# Fitting a minibinder to an alanine-rich helix of a DNA repair methyltransferase

A protein surface rich in alanine and glycine offers a binder few side chains to grip. At this site, a helix bearing such small residues lies among arginines, a lysine and a phenylalanine, so a binder has to cover a low, nonpolar patch while accommodating positive charges around it. The target is a methylated-DNA--protein-cysteine methyltransferase from Candidatus Cloacimonadota, possibly a single domain of the full protein. All structures and binding effects described here come from computation, and however reasonable they look, none has been measured.

Target sequence: MPSKTQSIYYRKDSLALRIRIAGEDVVEIEFVQPQDPQIDLGTKHPYLNQIDDYISGKSKCLELPYMLETTPFRAKVYEVTRNIPYGETLSYGEVAAKAGSPKAARAVGAAMAANPLPLIIPCHRVVGADGKLTGFGGGLNIKEMLLKLEGNR

Starting binder, 73 residues: MATEKEFELVKKRAQDFTDALEDYLIWLKMQGEVGEEYRELLRVKRKLKRDPGSITREDATVVMKAYKELYEG

The binder initially meets the target with helices 2 and 4. On helix 2, Asp23 forms a salt bridge with the target's Arg74 and, along with Ile26, lies against its Ala110. Trp27 covers the target's Arg106 and Gly109, while Met30 reaches its Gly109, Ala113 and Gly135.

On helix 4, Glu69 pairs with the target's Arg106. Leu70 rests on that arginine and on the target's Ala107, with which it also shares a backbone hydrogen bond. Tyr71 touches the same alanine, and the binder's terminal Gly73 makes a backbone hydrogen bond with the target's Lys103.

Each variant is built on the best design so far, called the baseline, and compared with it. Changes are always in the binder.

## Position 71 on helix 4

Tyr71Ser is predicted to be severely damaging. The tyrosine lies against the target's Ala107, whereas the serine variant yields no reliable bound arrangement. A short, polar side chain probably cannot replace the nonpolar cover that the ring provides. The baseline keeps tyrosine.

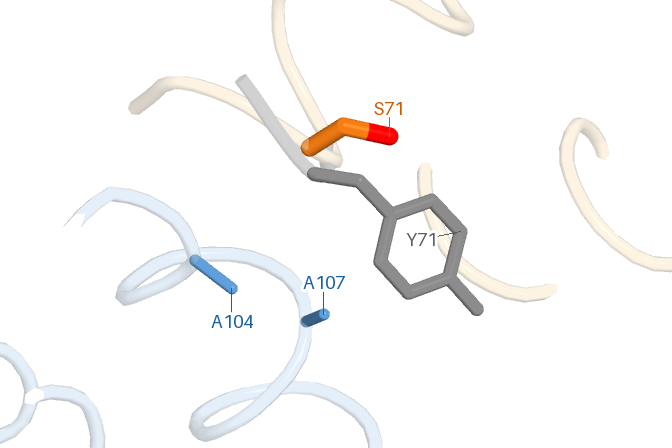
Tyr71Ser beside the target's Ala104 and Ala107, with the old side chain in gray, the new one in orange and target residues in blue. Throughout, dashed lines are the polar contacts of just the one model drawn; the description keeps to bonds found in a majority of the models.

Tyr71Met gives a better predicted binder. The side chain trades its contact with the target's Ala107 for packing against Phe73 and Ala104, while the binder's Met30 loses touch with the target's Gly135. Methionine is long, unbranched and flexible, and its sulfur interacts well with aromatic rings, which may let it settle against the phenylalanine in a way that rigid tyrosine does not. Met71 enters the baseline.

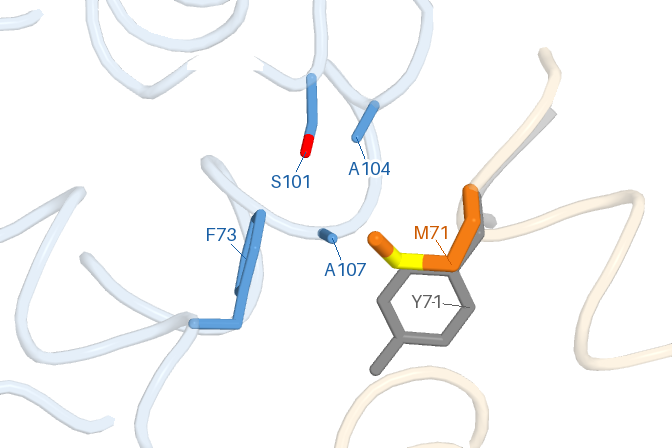
Tyr71Met with the target's Phe73, Ser101, Ala104 and Ala107.

## Positions away from the contact surface

With Leu41Met, on helix 3, predicted affinity falls. Neither residue makes lasting contact with the target, so the interface contacts do not explain the loss. An effect on the packing of the binder's own helices is possible but unconfirmed. Leu41 stays.

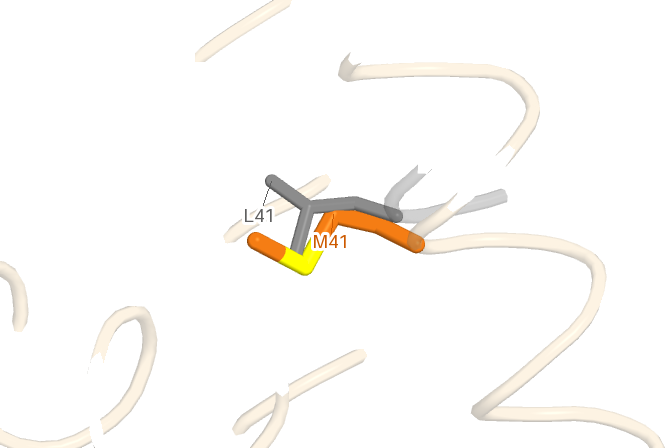
Leu41Met, with no target residue near enough to be drawn.

Arg13Lys is predicted to be tolerated, leaving the design about level with the baseline. This loop position has no steady contact with the target in either form, and the change preserves a long, positively charged side chain. With no clear gain, the baseline retains arginine.

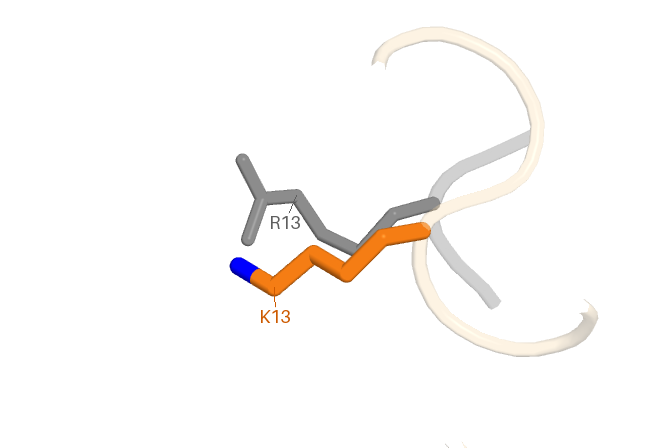
Arg13Lys, with no target residue close enough to appear.

## The patch around the target's Phe73 and Ala104

Met71Leu makes a much poorer predicted binder. Where methionine packs against the target's Phe73 and Ala104, leucine only grazes Lys103, Ala104 and Ala107. The binder's Met30 regains its contact with the target's Gly135, without rescuing the design. Since leucine is also hydrophobic and similar in size, shape seems to matter here: its shorter, forked side chain may be unable to reach the phenylalanine.

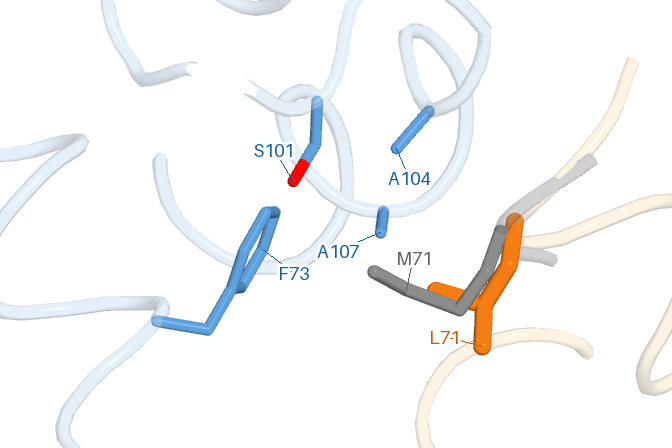
Met71Leu among the target's Phe73, Ser101, Lys103, Ala104 and Ala107.

Predicted affinity falls steeply with Met71Gly. The side chain that meets the target's Phe73 and Ala104 is removed altogether, and the complex can no longer be modelled with confidence. As with serine, the likely problem is a nonpolar patch left uncovered, and glycine may also loosen the end of helix 4.

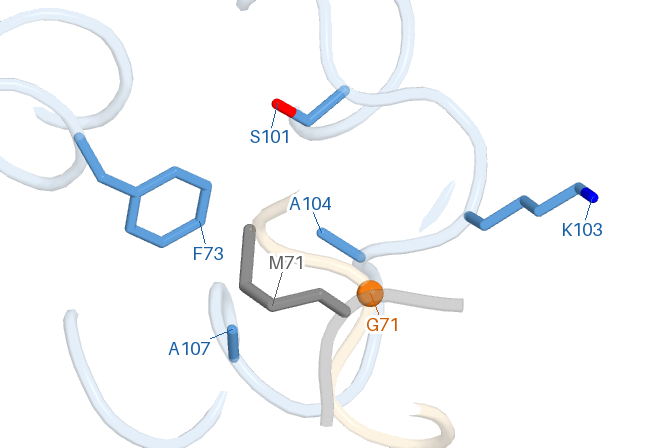
Met71Gly with the target's Phe73, Ser101, Lys103, Ala104 and Ala107.

Met71Asn is predicted to be damaging, though less so than leucine or glycine. Asparagine gives up the packing on the target's Phe73 and only brushes Lys103, Ala104 and Ala107, while the contact between the binder's Met30 and the target's Gly135 returns. This nearly repeats the leucine pattern and supports the idea that reach matters. The contacts do not show why the polar residue suffers less. Methionine remains in the baseline.

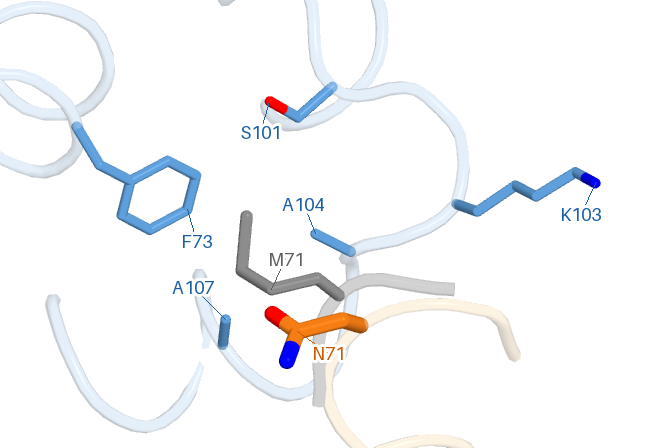
Met71Asn next to the target's Phe73, Ser101, Lys103, Ala104 and Ala107.

## Along the target helix bearing Arg106 and Ala110

Ile26Phe, on helix 2, lowers predicted affinity sharply. Isoleucine sits on the target's Ala110, but with phenylalanine no dependable placement of the binder emerges. An alanine on a helix face offers little depth, so a large, rigid ring may hold the two helices too far apart. The change is dropped.

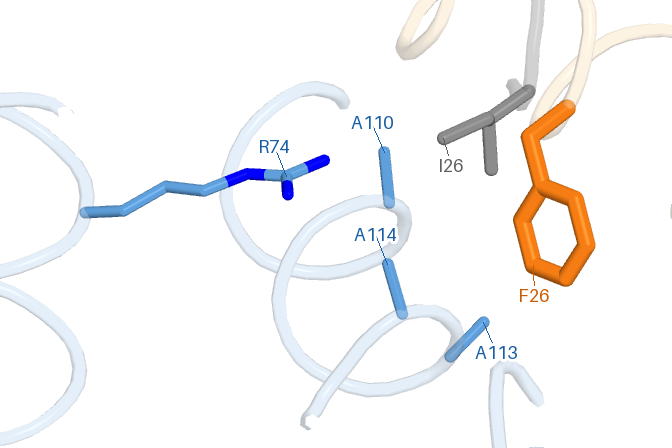
Ile26Phe facing the target's Arg74, Ala110, Ala113 and Ala114.

At the binder's C-terminus, Gly73Glu produces a far poorer predicted binder. The backbone hydrogen bond with the target's Lys103 survives, and the new side chain adds packing against Arg106, so lost contacts do not account for the result. An acid might seem suited to these basic neighbors, yet no salt bridge appears. It may crowd an arginine already paired with the binder's Glu69, or the terminus may need glycine's backbone freedom. Gly73 is kept.

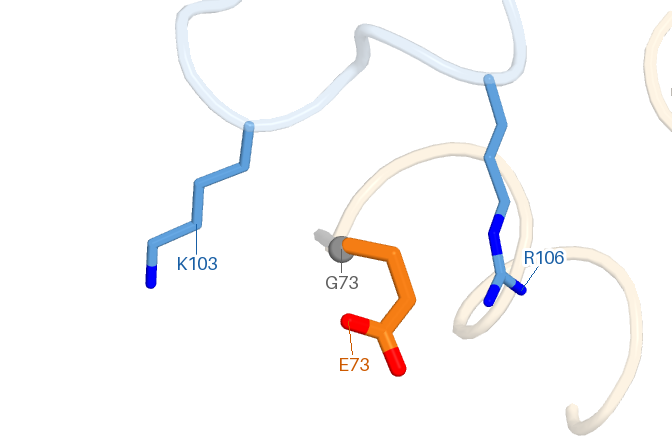
Gly73Glu beside the target's Lys103 and Arg106.

Back on helix 2, Asp23Tyr is predicted to be highly damaging. Aspartate forms a salt bridge with the target's Arg74 and rests on Ala110, whereas the tyrosine variant has no convincing bound structure. The change removes the charge pair and introduces a ring that is probably too bulky for the space between the helices. Asp23 stays in the baseline.

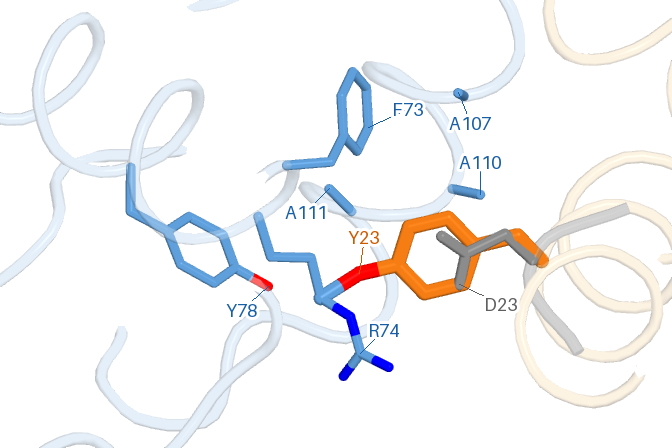
Asp23Tyr with the target's Phe73, Arg74, Tyr78, Ala107, Ala110 and Ala111.

Leu70Gly, on helix 4, brings a large fall in predicted affinity. Leucine lies against the target's Arg106 and Ala107, while glycine makes only glancing contact with those residues and with Lys103 and Ala104. Besides having no side chain, glycine favors helices poorly, so it may unsettle the turn that presents the binder's Glu69 and Met71. This variant cannot separate the two effects, and it is set aside.

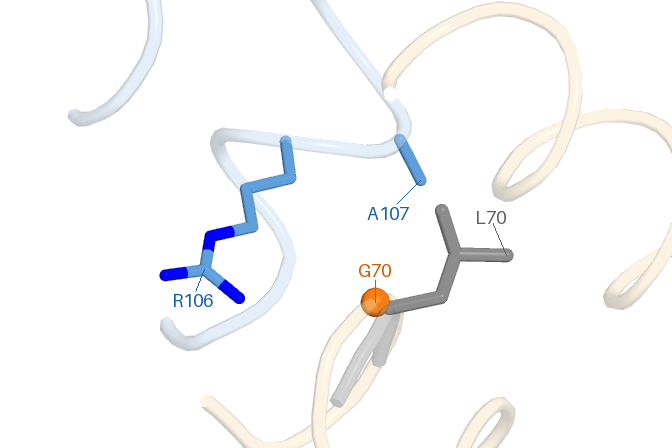
Leu70Gly against the target's Arg106 and Ala107.

The Ile26Thr variant is also a much poorer predicted binder. Threonine still touches the target's Ala110, as isoleucine does, and the binder's Met30 recovers its contact with the target's Gly135, so the contacts alone do not explain the drop. Threonine keeps the branched shape but is smaller and carries a hydroxyl, which may be costly to bury against a methyl group. Together with the phenylalanine result, this suggests a need for a medium-sized nonpolar residue. Ile26 is retained.

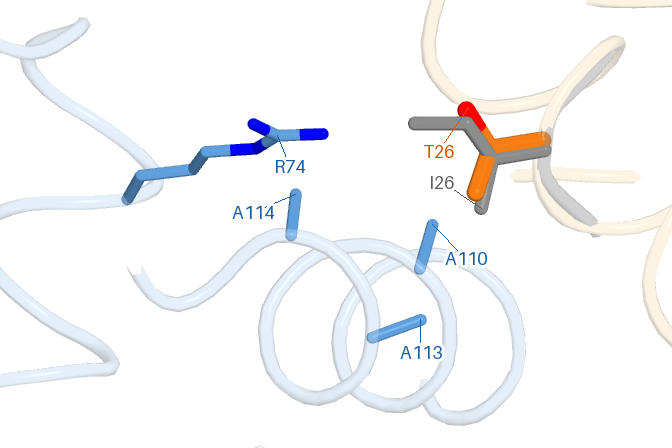
Ile26Thr near the target's Arg74, Ala110, Ala113 and Ala114.

## Helix 2 and the target's arginines

Predicted affinity falls a long way with Asp23Asn. The amide is nearly the same size as aspartate but cannot form its salt bridge with the target's Arg74, and the binder is no longer placed reliably. Bulk is an unlikely cause. More plausibly, a polar group remains beside the target's Ala110 without the charge attraction that pays for its partial burial. The change is not adopted.

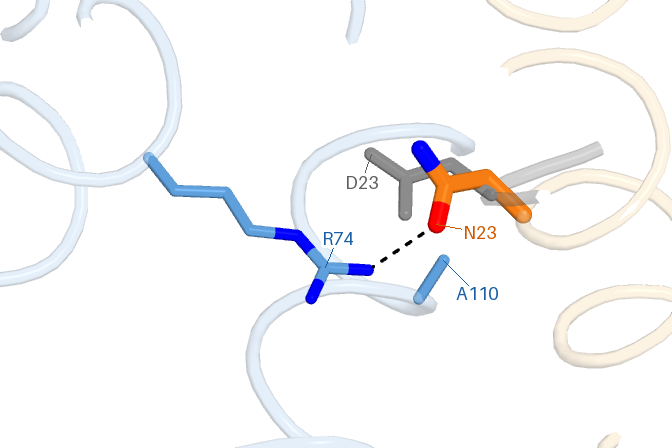
Asp23Asn with the target's Arg74 and Ala110.

Asp23Leu is predicted to be advantageous. Leucine also gives up the salt bridge, but it packs against the target's Phe73, Arg74, Ala110 and Ala111, a wider footprint than aspartate has. The phenylalanine, the alanines and the aliphatic stem of the arginine can together act as a nonpolar lining.

The charge at this position therefore seems replaceable when the new residue supplies well-fitted hydrophobic contact. On that reading, asparagine is too polar and tyrosine too large. Leu23 joins Met71 in the baseline.

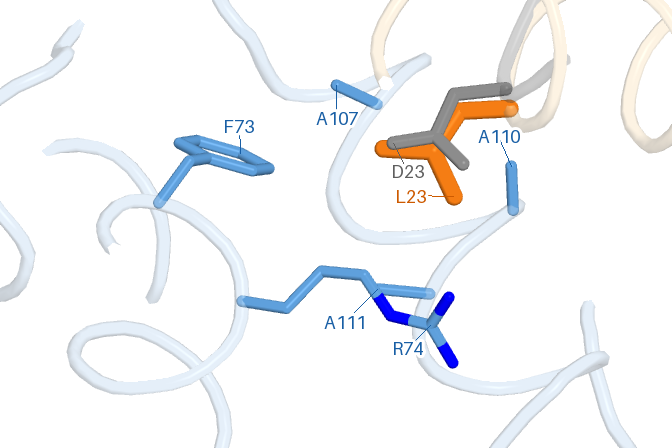
Asp23Leu among the target's Phe73, Arg74, Ala107, Ala110 and Ala111.

Trp27Glu yields a far poorer predicted binder. Tryptophan lies against the target's Arg106, and replacing it leaves no trustworthy model of the complex. A broad aromatic ring can cover an arginine's stem and attract its positive charge. Glutamate offers an opposite charge but much less surface, and the binder's Glu69 already provides an acidic partner, which may explain why the exchange fares badly. Trp27 stays.

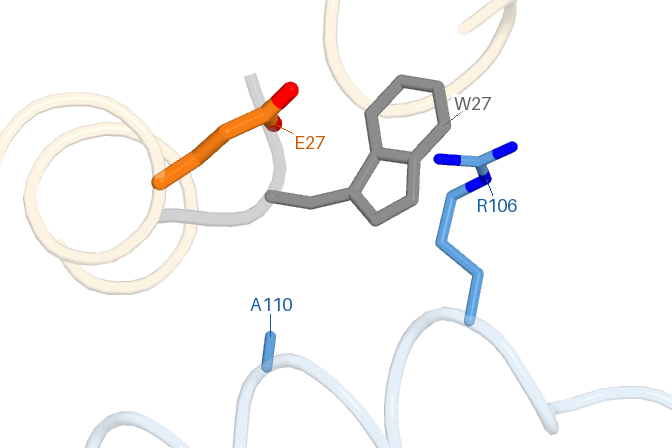
Trp27Glu beside the target's Arg106 and Ala110.

With Glu22Pro, predicted affinity falls. Glutamate has only a light contact with the target's Arg74 in this baseline, and proline has no persistent contact at all. Losing an acid near the arginine may contribute. Proline also lacks the backbone NH used in helical hydrogen bonding and could distort helix 2 right beside Leu23. The baseline keeps Glu22.

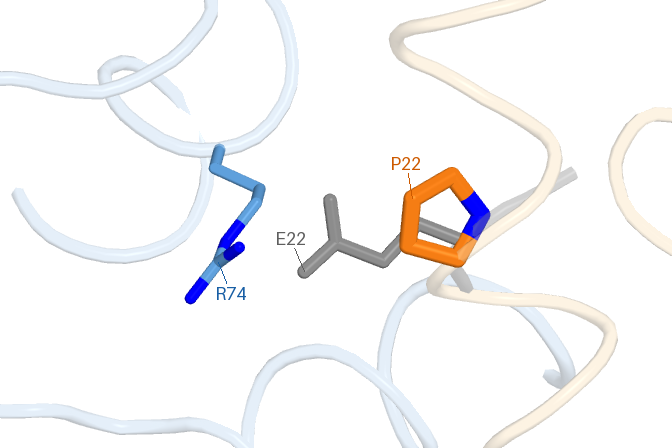
Glu22Pro near the target's Arg74.

## The end of helix 4 and its tail

The Leu70Ala variant is a better predicted binder. Leucine's packing on the target's Arg106 and Ala107 gives way to a backbone hydrogen bond with Ala107, a bond also seen in the starting design. The binder's Leu23 now reaches that alanine too, suggesting that the smaller residue lets the surfaces sit closer.

Unlike glycine, alanine retains a methyl group and strongly favors a helix, which could explain their opposite outcomes. The comparison is imperfect, however, because glycine is tested alongside Asp23 and alanine alongside Leu23. Ala70 is carried into the baseline.

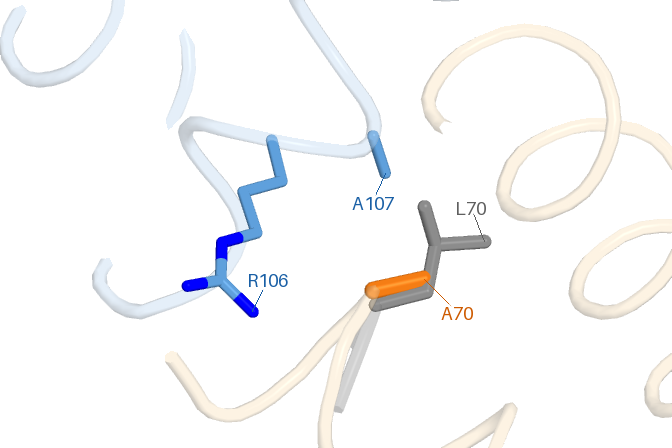
Leu70Ala against the target's Arg106 and Ala107.

Glu72Lys is predicted to be strongly damaging. The glutamate, in the binder's tail, only skims the target's Lys103, yet the lysine variant gives no credible bound arrangement. Reversing the charge near the target's Lys103 and Arg106 probably turns attraction into repulsion, which can act without close contact. Glu72 is kept.

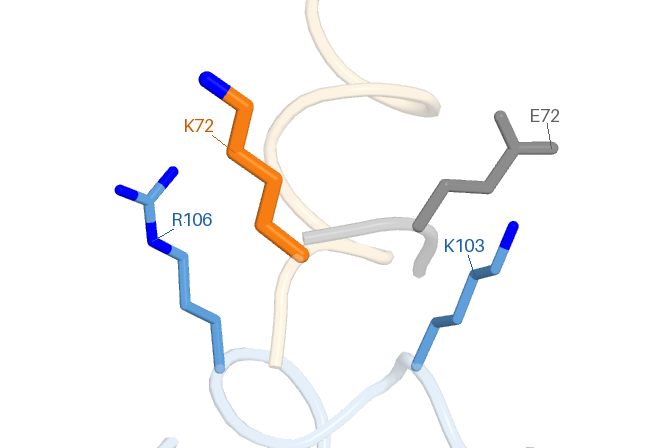
Glu72Lys, with the variant overlaid on the earlier design's pose, near the target's Lys103 and Arg106.

## The assembled interface

The best design overall carries Asp23Leu, Leu70Ala and Tyr71Met. It is a far better predicted binder than the starting design, and its interface is modelled with confidence.

Final binder: MATEKEFELVKKRAQDFTDALELYLIWLKMQGEVGEEYRELLRVKRKLKRDPGSITREDATVVMKAYKEAMEG

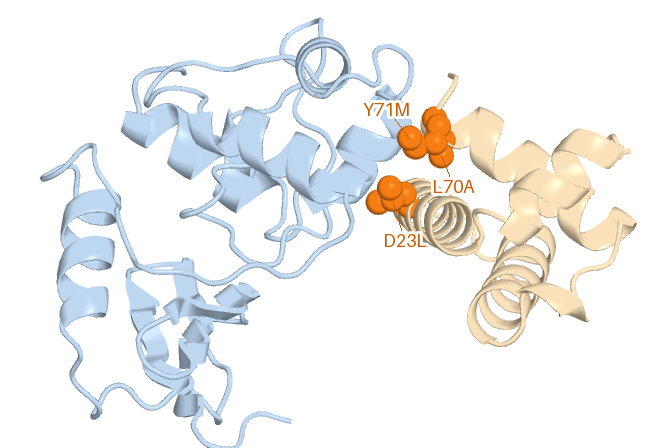
The whole final complex, with the target in pale blue, the binder in pale orange and the side chains that differ from the start as orange spheres.

The binder's Leu23 and Met71 both meet the target's Phe73, one from each contacting helix. Although position 23 is now uncharged, the target's Arg74 has salt bridges with the binder's Asp19 and Glu22. Asp19 also packs against the target's Thr71 and hydrogen bonds to it. On the other side, the binder's Glu69 holds the target's Arg106 through both a salt bridge and a backbone hydrogen bond.

## What this target wants from a binder

The predictions favor a closely fitted nonpolar center. In the binder, that means leucine at 23 for the surface around the target's Phe73, Ala110 and Ala111, isoleucine at 26 over Ala110, and a long, flexible methionine at 71 reaching Phe73 and Ala104. Position 70 does best with a small, helix-forming alanine whose backbone bonds to the target's Ala107. The binder's Met30 extends the cover to the target's Gly109 and Ala113, though no variant tests it.

Around that center, the predictions favor the binder's tryptophan at 27 against the target's Arg106, glutamates at 22 and 72, and a terminal glycine whose backbone meets the target's Lys103. The acids at binder positions 19 and 69 pair with the target's arginines in the model, but are likewise untested.

The predictions argue against aromatic rings at binder positions 23 and 26, small neutral polar residues at 23, 26 and 71, and leucine in place of Met71. They also disfavor glycine at 70 or 71, proline at 22 and a positive charge at 72. Even on this basic site, an added acid is no sure gain: glutamate is predicted to be damaging at both 27 and 73.